Substitutions at an antibody interface with a sigma-70 region 4 domain

The target is an RNA polymerase sigma-70 region 4 domain-containing protein from Mycobacteriaceae. Its binding site is mostly helical and combines aliphatic side chains and a pair of tyrosines with charged and polar residues. The binder is an antibody Fv, with residues numbered sequentially along each chain shown. All structures and effects on binding described here are computed estimates, not measurements.

Target sequence: MGRMRVAEAMAGLPEAHRAVLNRAYYLGWTTGKIAEDLGIAEVTVKSRLHDALHRLKLTLAATGCDTAPGT

Starting design: VH: QVQLVQSGAEVKKPGASVKVSCKAFGYTFTLFRMHWVRQAPGQGLEWVGWINPDIGKTNYAQKFQGRVTMTRDTSISTAYMELSRLRSDDTAVYYCARMDIILNAFDIWGQGTMVTVSS VL: DIQMTQSPSSVSASVGDRVTIACRASESVGNKLNWYQQRPGKAPQLLIYAASSLQSGVPSRFSGSGSGTDFTLTINSLQPEDFATYYCQQSEDNPVTFGGGTKLEIK

In silico complex, binder last:
């Protein structure tokens, strides 16, 4: 409960990264469908997803407040 | 070491419910969708559904709609699948499988949980 | 739903043989076609994704080809550990669907 949610961490991403991640992770779209919808190359979708996931991993690791819920 | 570890085998009577757990190790649980796939004895693989572990959003195969509930506890990196109103043709091994959204493939599978439904 | 048809349902082969397994989709899946290996009593394991890309740690004797509706898994120089059941699976459209499997048996 004290951990930052992925949706909250996404606020720190560039809009282009949020667009591909939202479609892939929350909507369940394939990289091909995302590419078609956004009008970009599929390799660009994959590159943005890779960078977005990497940035989120770092943000989620870094943003632990020490106010964890009581047990 | 990335792995998924499932709860043990279950024997149930028709009409009962079963809840299978799947604990994730070695990766950030909330960054990957979790899918459930079952396999009846001697048969092929059948998709049951997925859960987004961050927000709890689910998507179920139509044949399971109304009987399956997928949940998770992010504090212990564990996904659950509950199947109700069991019948003999629900006898199967139930797998959890991680979806890699870049590969669009199931890159990590749990060891499977045998659920036997017999009168 | 997109139906996946595998052929043959079983094949007998010897160590060192070359084996091919076919998978056909009822409508185009582009390159969103995956192959899994399932050894007896074990969970499936990813072999190939995106029709032809080998998953990390998969021996180069495995290869995949095809696009659209027709796909092939090829195993060159069959090894004892390759006797298993193989499944194709499409991830183009929800729900994801699997082929019926091909059991590869020792001759």

At the start, the heavy chain makes nearly all the contacts. Its first binding loop, CDR-H1, lies against target V6, L56 and L60, CDR-H2 meets Y25 and Y26, and CDR-H3 reaches the helix bearing L49 and L53. Each mutant is made from and compared with the best design so far, called the template, which at first is the starting design. Binder residues are marked heavy or light, and all others belong to the target.

The first mutant combines heavy L31R, heavy F32E, heavy D54E and heavy I55L. In the template, heavy L31 rests against target V6, L56, K57 and L60, heavy F32 grazes Y25, and heavy I55 leans on Y26. Heavy D54 hydrogen-bonds to Y26 and the backbone of V6 and A7, while lying against V6 and Y25. The prediction is a far worse binder. No reliable bound structure emerges. Putting charges on a nonpolar patch is a plausible cause, but no single substitution can be blamed.

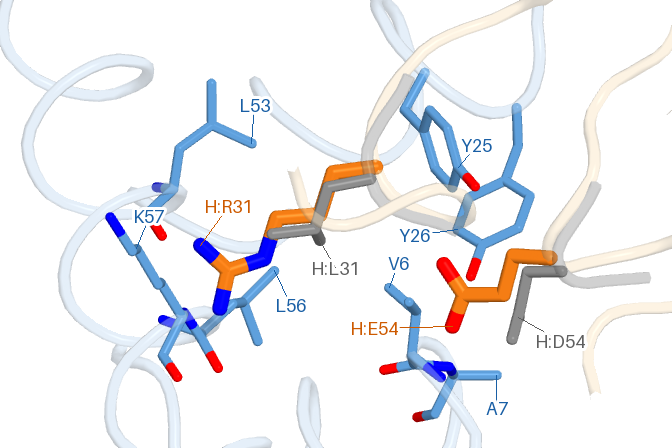
Heavy L31R and heavy D54E laid onto the template's pose near target V6, Y25, Y26 and L56, with old side chains gray, new ones orange and target residues blue. These views use one predicted model apiece and draw its polar contacts as dashes; the description keeps to bonds found in a majority of the models.

Consider heavy T28E with heavy I101L. Heavy T28 brushes target K57 and L60, and heavy I101, in CDR-H3, sits against A24 and L53. Swap in this pair and the binder is predicted to bind much like the template. The glutamate forms a salt bridge with R3 and contacts L60, while the leucine keeps A24 and trades L53 for Y25. Heavy R33 also picks up G28, and heavy D54 a backbone hydrogen bond to Y25. Added contacts need not bring a gain, perhaps because exposed polar groups already interact well with water.

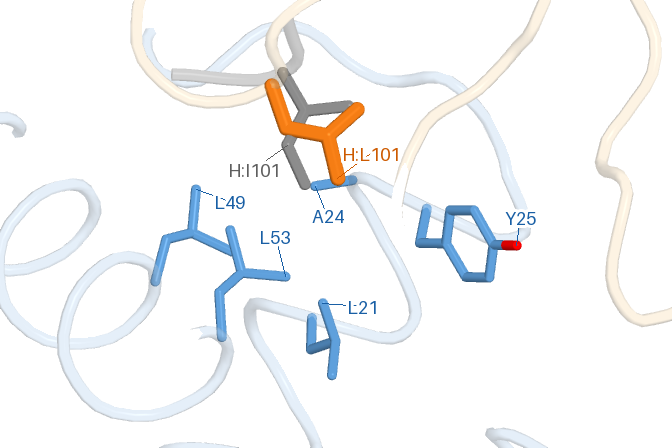
Heavy I101L beside target A24, Y25 and L53.

Light S91N alters a CDR-L3 serine that only skims target T30. This mutant is modelled as roughly equivalent to the template. The asparagine skims T30 too, which suggests that either small polar side chain fits this edge of the interface.

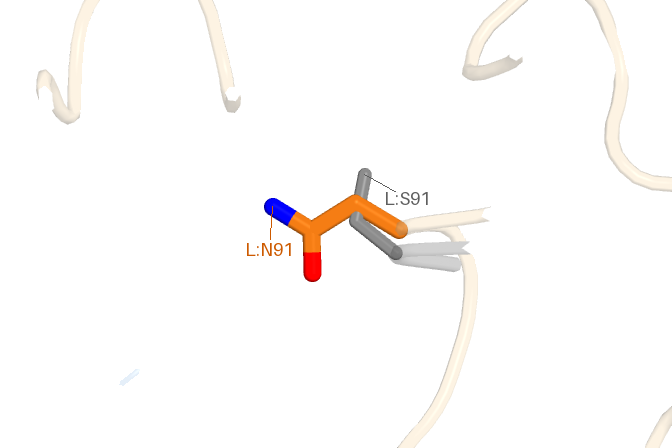
Light S91N, with no target residue near enough to be drawn.

Next come heavy T30N, heavy D54Y, heavy I55V and heavy I102Y. The backbone of heavy T30 hydrogen-bonds to target Y25, heavy D54 bonds to V6, A7 and Y26, and heavy I55 touches Y26. Heavy I102 nestles among K46, L49, H50 and L53. After these substitutions, the binder is expected to show a large loss in affinity. Its placement becomes uncertain. Either tyrosine may be too bulky, although this mutant cannot separate the effects.

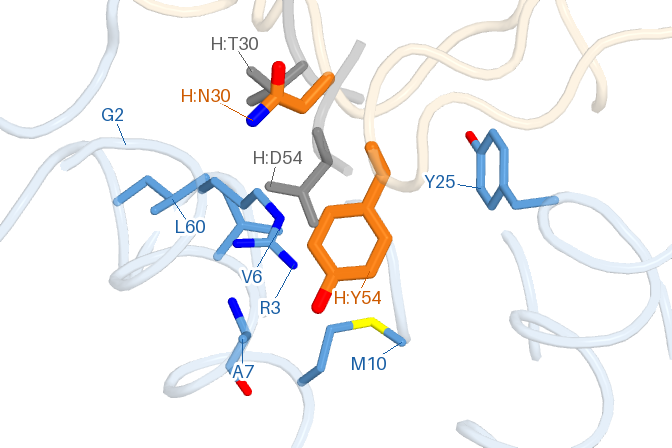
Heavy D54Y and heavy T30N near target R3, V6, A7 and Y25.

Heavy D54T changes only the CDR-H2 aspartate that bonds to target Y26 and the backbone of V6 and A7. Predicted binding under this substitution is severely impaired. There is no dependable structure to inspect, but a carboxylate is a good partner for backbone NH groups, and a short, neutral, branched threonine probably cannot stand in for it.

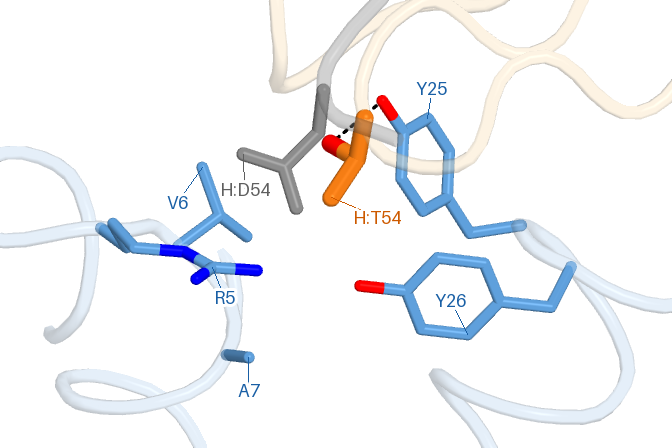
Heavy D54T beside target V6, A7, Y25 and Y26.

Heavy D54N replaces the same aspartate, bonded to target V6, A7 and Y26, with its amide. If this substitution is made, the binder is predicted to bind far worse. Again the complex is poorly defined. Asparagine keeps nearly the same shape but loses the charge and turns an acceptor oxygen into a donor group, so the carboxylate itself appears to matter.

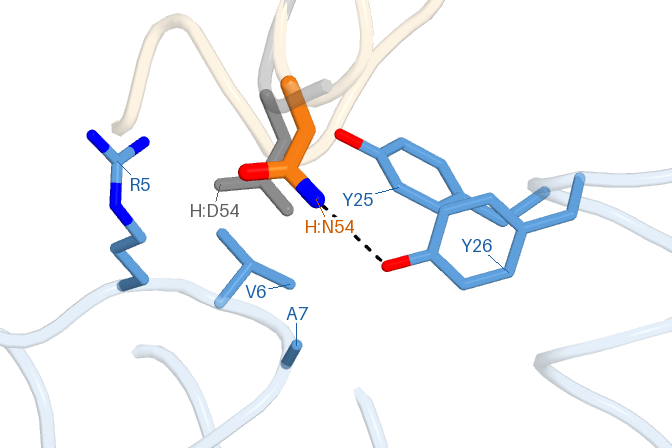
Heavy D54N beside target V6, A7, Y25 and Y26.

Another mutant pairs heavy L31F with heavy I102L. Heavy L31 occupies the patch around target V6, L56 and L60, and heavy I102 lies along the helix from K46 to L53. The computed verdict is a worse binder. Its contacts cannot be assigned with confidence. Both positions stay hydrophobic, so shape presumably matters at one or both.

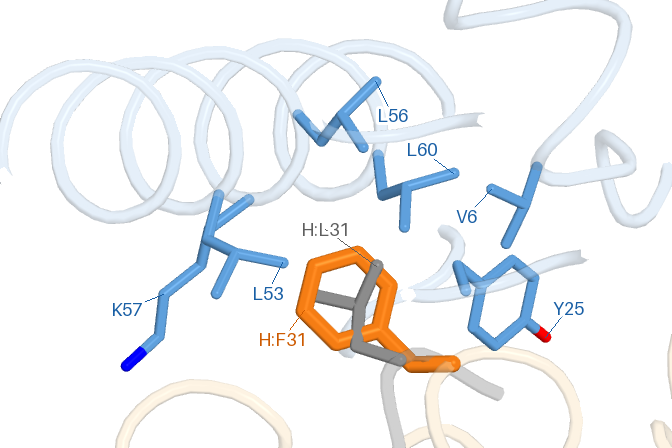
Heavy L31F among target V6, L56, K57 and L60.

Now take heavy I102Y alone, replacing the isoleucine that meets target K46, L49, H50 and L53. Swap in tyrosine and the design ends up a much weaker binder in the prediction. No trustworthy arrangement is found. A long, rigid ring with a polar tip probably cannot settle against the helix as a compact aliphatic group does.

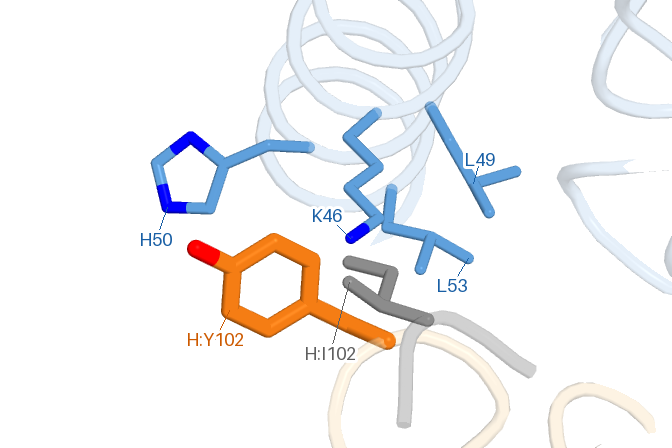
Heavy I102Y against target K46, L49, H50 and L53.

Heavy L31A shortens the leucine that contacts target V6, L56, K57 and L60. The mutant is modelled as a badly compromised binder. It has no well-defined position on the target. A methyl group likely leaves this nonpolar patch uncovered, giving up the benefit of burying it.

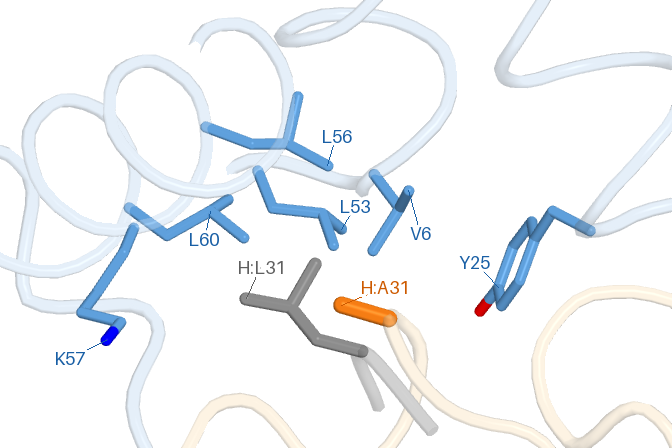
Heavy L31A among target V6, L56, K57 and L60.

Light K32M replaces a CDR-L1 lysine that forms a salt bridge with target E42. After this substitution, predicted affinity is about level with the template. The methionine makes only glancing contact with T31, G32 and E42. The salt bridge seems to be worth little overall, possibly because pairing the charges barely repays the cost of taking water from them.

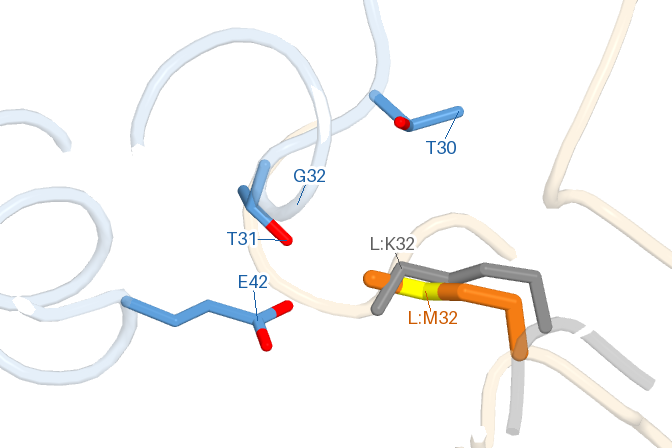
Light K32M near target T30, T31, G32 and E42.

Heavy R33A trims a CDR-H1 arginine that lies against target Y25. Binding under this substitution is predicted to improve, and the mutant becomes the template. The alanine hardly reaches Y25, while heavy N104 gains a hydrogen bond to the backbone of target T31. In this setting the arginine has no polar partner on the target, so removing it may spare a desolvation cost or let CDR-H3 settle.

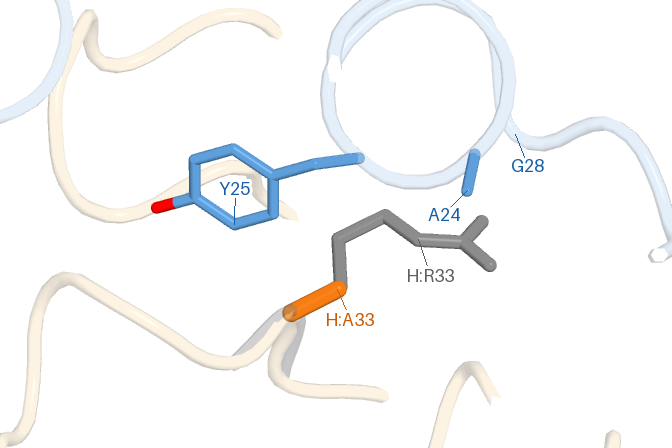
Heavy R33A near target A24, Y25 and G28.

Heavy G26M and heavy I101K come together. Heavy G26 shares a backbone-to-backbone hydrogen bond with target P69, and heavy I101 contacts A24 and L53. If both are made, the binder is expected to bind far worse. The bound geometry is uncertain. Lysine may bury a charge against nonpolar surface, and losing glycine may restrict the CDR-H1 backbone, but neither cause is isolated.

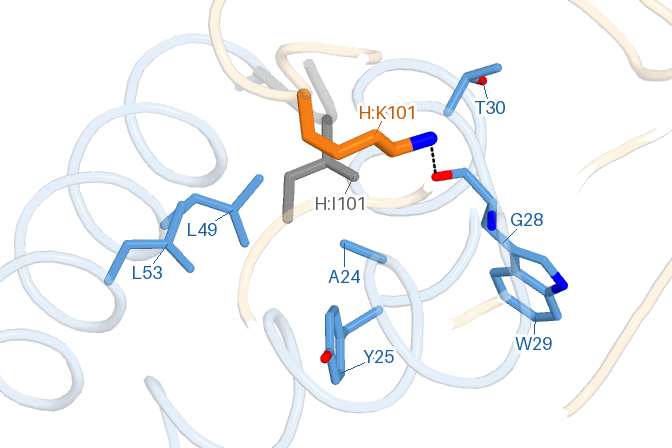
Heavy I101K near target A24, Y25, L49 and L53.

Heavy T28N is paired with heavy K57F. Heavy T28 lightly touches target K57, L60 and D66, and heavy K57, in CDR-H2, now just grazes Y26. The prediction is a much poorer binder. No credible complex results, and the faint original contacts do not explain so large a loss.

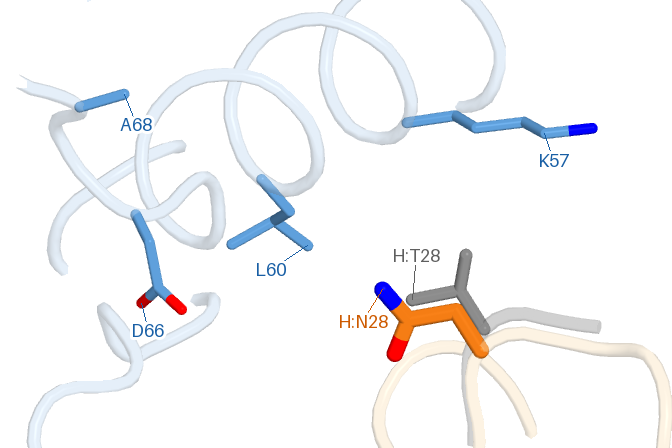
Heavy T28N near target K57, L60, D66 and A68.

Consider heavy N52L with heavy M99L. Heavy N52 sits against target Y25 and Y26 and hydrogen-bonds to the backbone of Y25, whereas heavy M99, in CDR-H3, has no lasting contact with the target. Swap in both leucines and the design ends up a stronger predicted binder, which becomes the template. Heavy L52 stays against both tyrosines without the hydrogen bond, heavy L99 still makes no regular contact, and light K32 gains a hydrogen bond to target T31. Leucine may suit the aromatic rings better than an amide does, though heavy M99L could contribute by shaping its loop.

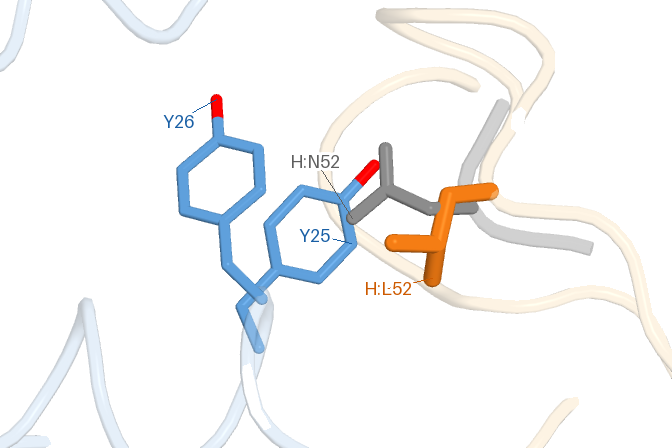
Heavy N52L against target Y25 and Y26.

The next mutant carries the reversion heavy A33R along with light K32E, light S91N and light N94E. Heavy A33, light S91 and light N94 only brush target Y25, T30 and G28, respectively. Light K32 touches target T30, hydrogen-bonds to T31 and pairs with E42, but also lies near the positive K46. This mutant is modelled as an improved binder, and all four substitutions pass into the template.

The restored heavy R33 now hydrogen-bonds to the backbone of Y25 and Y26, which it does not do in the starting design. Its value may therefore depend on its surroundings, which now include heavy L52. Light E32 keeps only the contact with target T30, light N91 still brushes that residue, and light E94 has no steady partner. Heavy D54 loses its contacts with Y25 and Y26, and heavy N104 comes away from target T30. The arginine's new bonds and relief of repulsion with K46 may outweigh these losses, but the credit cannot be divided.

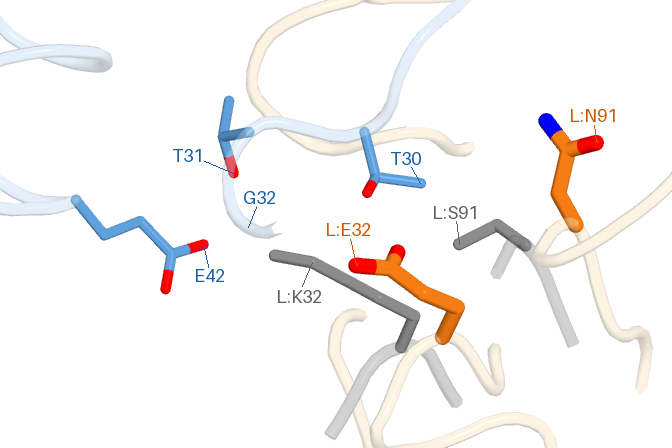
Light K32E and light S91N near target T30, T31, G32 and E42.

Heavy T30F and heavy R33K both fall in CDR-H1. Heavy T30 bonds through its backbone to target Y25, and heavy R33 bonds to the backbone of Y25 and Y26. After these substitutions, the binder shows a loss in computed affinity. The phenylalanine keeps the backbone bond and adds contact with R3, V6 and L60, while the lysine merely grazes Y25 and G28. Lysine may be unable to bridge backbone carbonyls as the broad guanidinium group does, although the phenylalanine could carry its own cost.

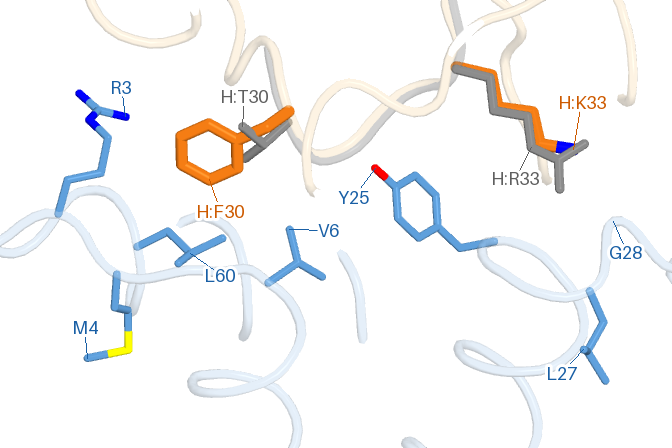
Heavy T30F and heavy R33K near target R3, V6, Y25, G28 and L60.

Heavy K57E reverses the charge of a residue in slight contact with target Y26. Predicted binding under this substitution is improved, and the mutant becomes the template. The glutamate makes no persistent contact with the target, so contacts do not explain the gain. A longer-range attraction to target arginines such as R3 and R5 is one possibility.

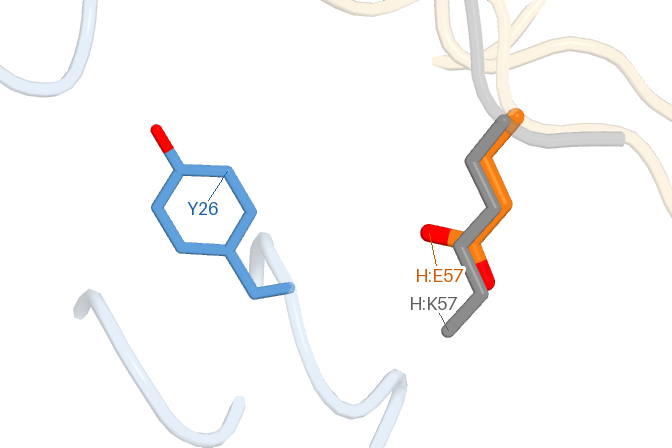
Heavy K57E near target Y26.

Heavy L52F replaces the leucine that rests on target Y25 and Y26. If it is made, the binder is predicted to bind far worse. The phenylalanine still meets both tyrosines, but its neighbours rearrange. The backbone hydrogen bond to Y25 shifts from heavy T30 to heavy L31, heavy L31 and heavy I101 come against Y25, and heavy R33 loses its bond to the backbone of Y26. The larger ring probably disturbs the fit around the tyrosines.

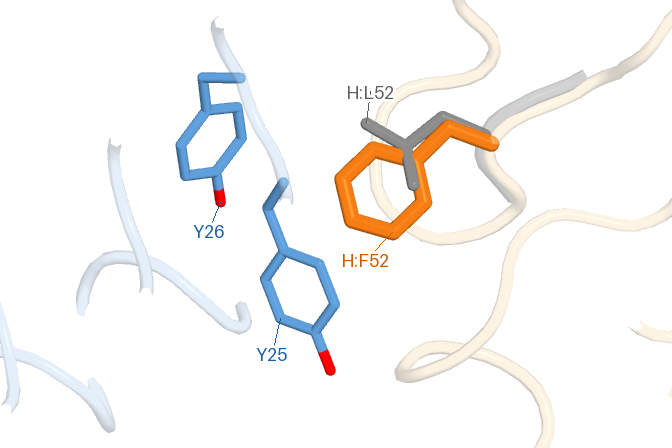
Heavy L52F against target Y25 and Y26.

The best design overall is the template reached with heavy K57E. It differs from the start by heavy N52L, heavy K57E, heavy M99L, light K32E, light S91N and light N94E, with heavy R33 removed and then restored. It is predicted to bind far better than the starting design, and its interface is modelled with confidence.

Final design: VH: QVQLVQSGAEVKKPGASVKVSCKAFGYTFTLFRMHWVRQAPGQGLEWVGWILPDIGETNYAQKFQGRVTMTRDTSISTAYMELSRLRSDDTAVYYCARLDIILNAFDIWGQGTMVTVSS VL: DIQMTQSPSSVSASVGDRVTIACRASESVGNELNWYQQRPGKAPQLLIYAASSLQSGVPSRFSGSGSGTDFTLTINSLQPEDFATYYCQQNEDEPVTFGGGTKLEIK

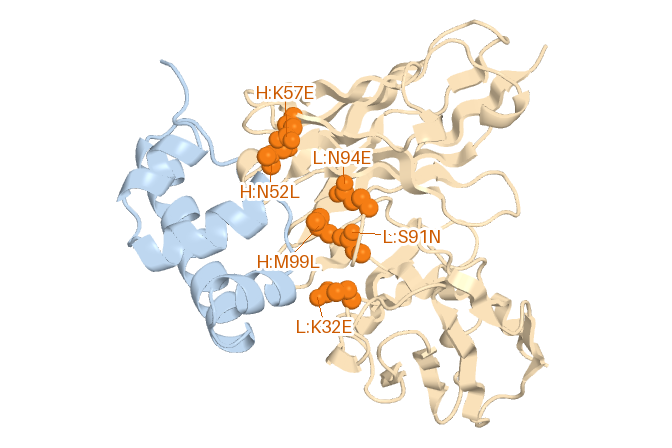
The whole final complex, with the target pale blue, the binder pale orange and the side chains that differ from the start as orange spheres.

For this target, the predictions favor medium-sized aliphatic side chains on the nonpolar surfaces. Heavy L31 covers target V6, L56 and L60, heavy I101 meets A24 and L53, and heavy I102 lies along the helix from K46 to L53. Heavy L52 and heavy I55 rest on the tyrosines. The predictions also favor charged groups that bond to the target's backbone. Aspartate is the clear preference at heavy 54, where it finally bonds to V6 and forms a salt bridge with R3. Arginine at heavy 33 appears useful when it can reach the backbone of Y25 and Y26.

At the rim, the predictions favor glutamate over lysine at heavy 57 and tolerate changes at light 32 and light 91, including loss of the salt bridge to target E42. They argue against neutralizing heavy D54, shrinking heavy L31 to alanine, or placing a large aromatic ring at heavy 52 or heavy 102. Positive charge at heavy 31 or heavy 101 also looks unfavorable, though that evidence comes only from mutants with several substitutions.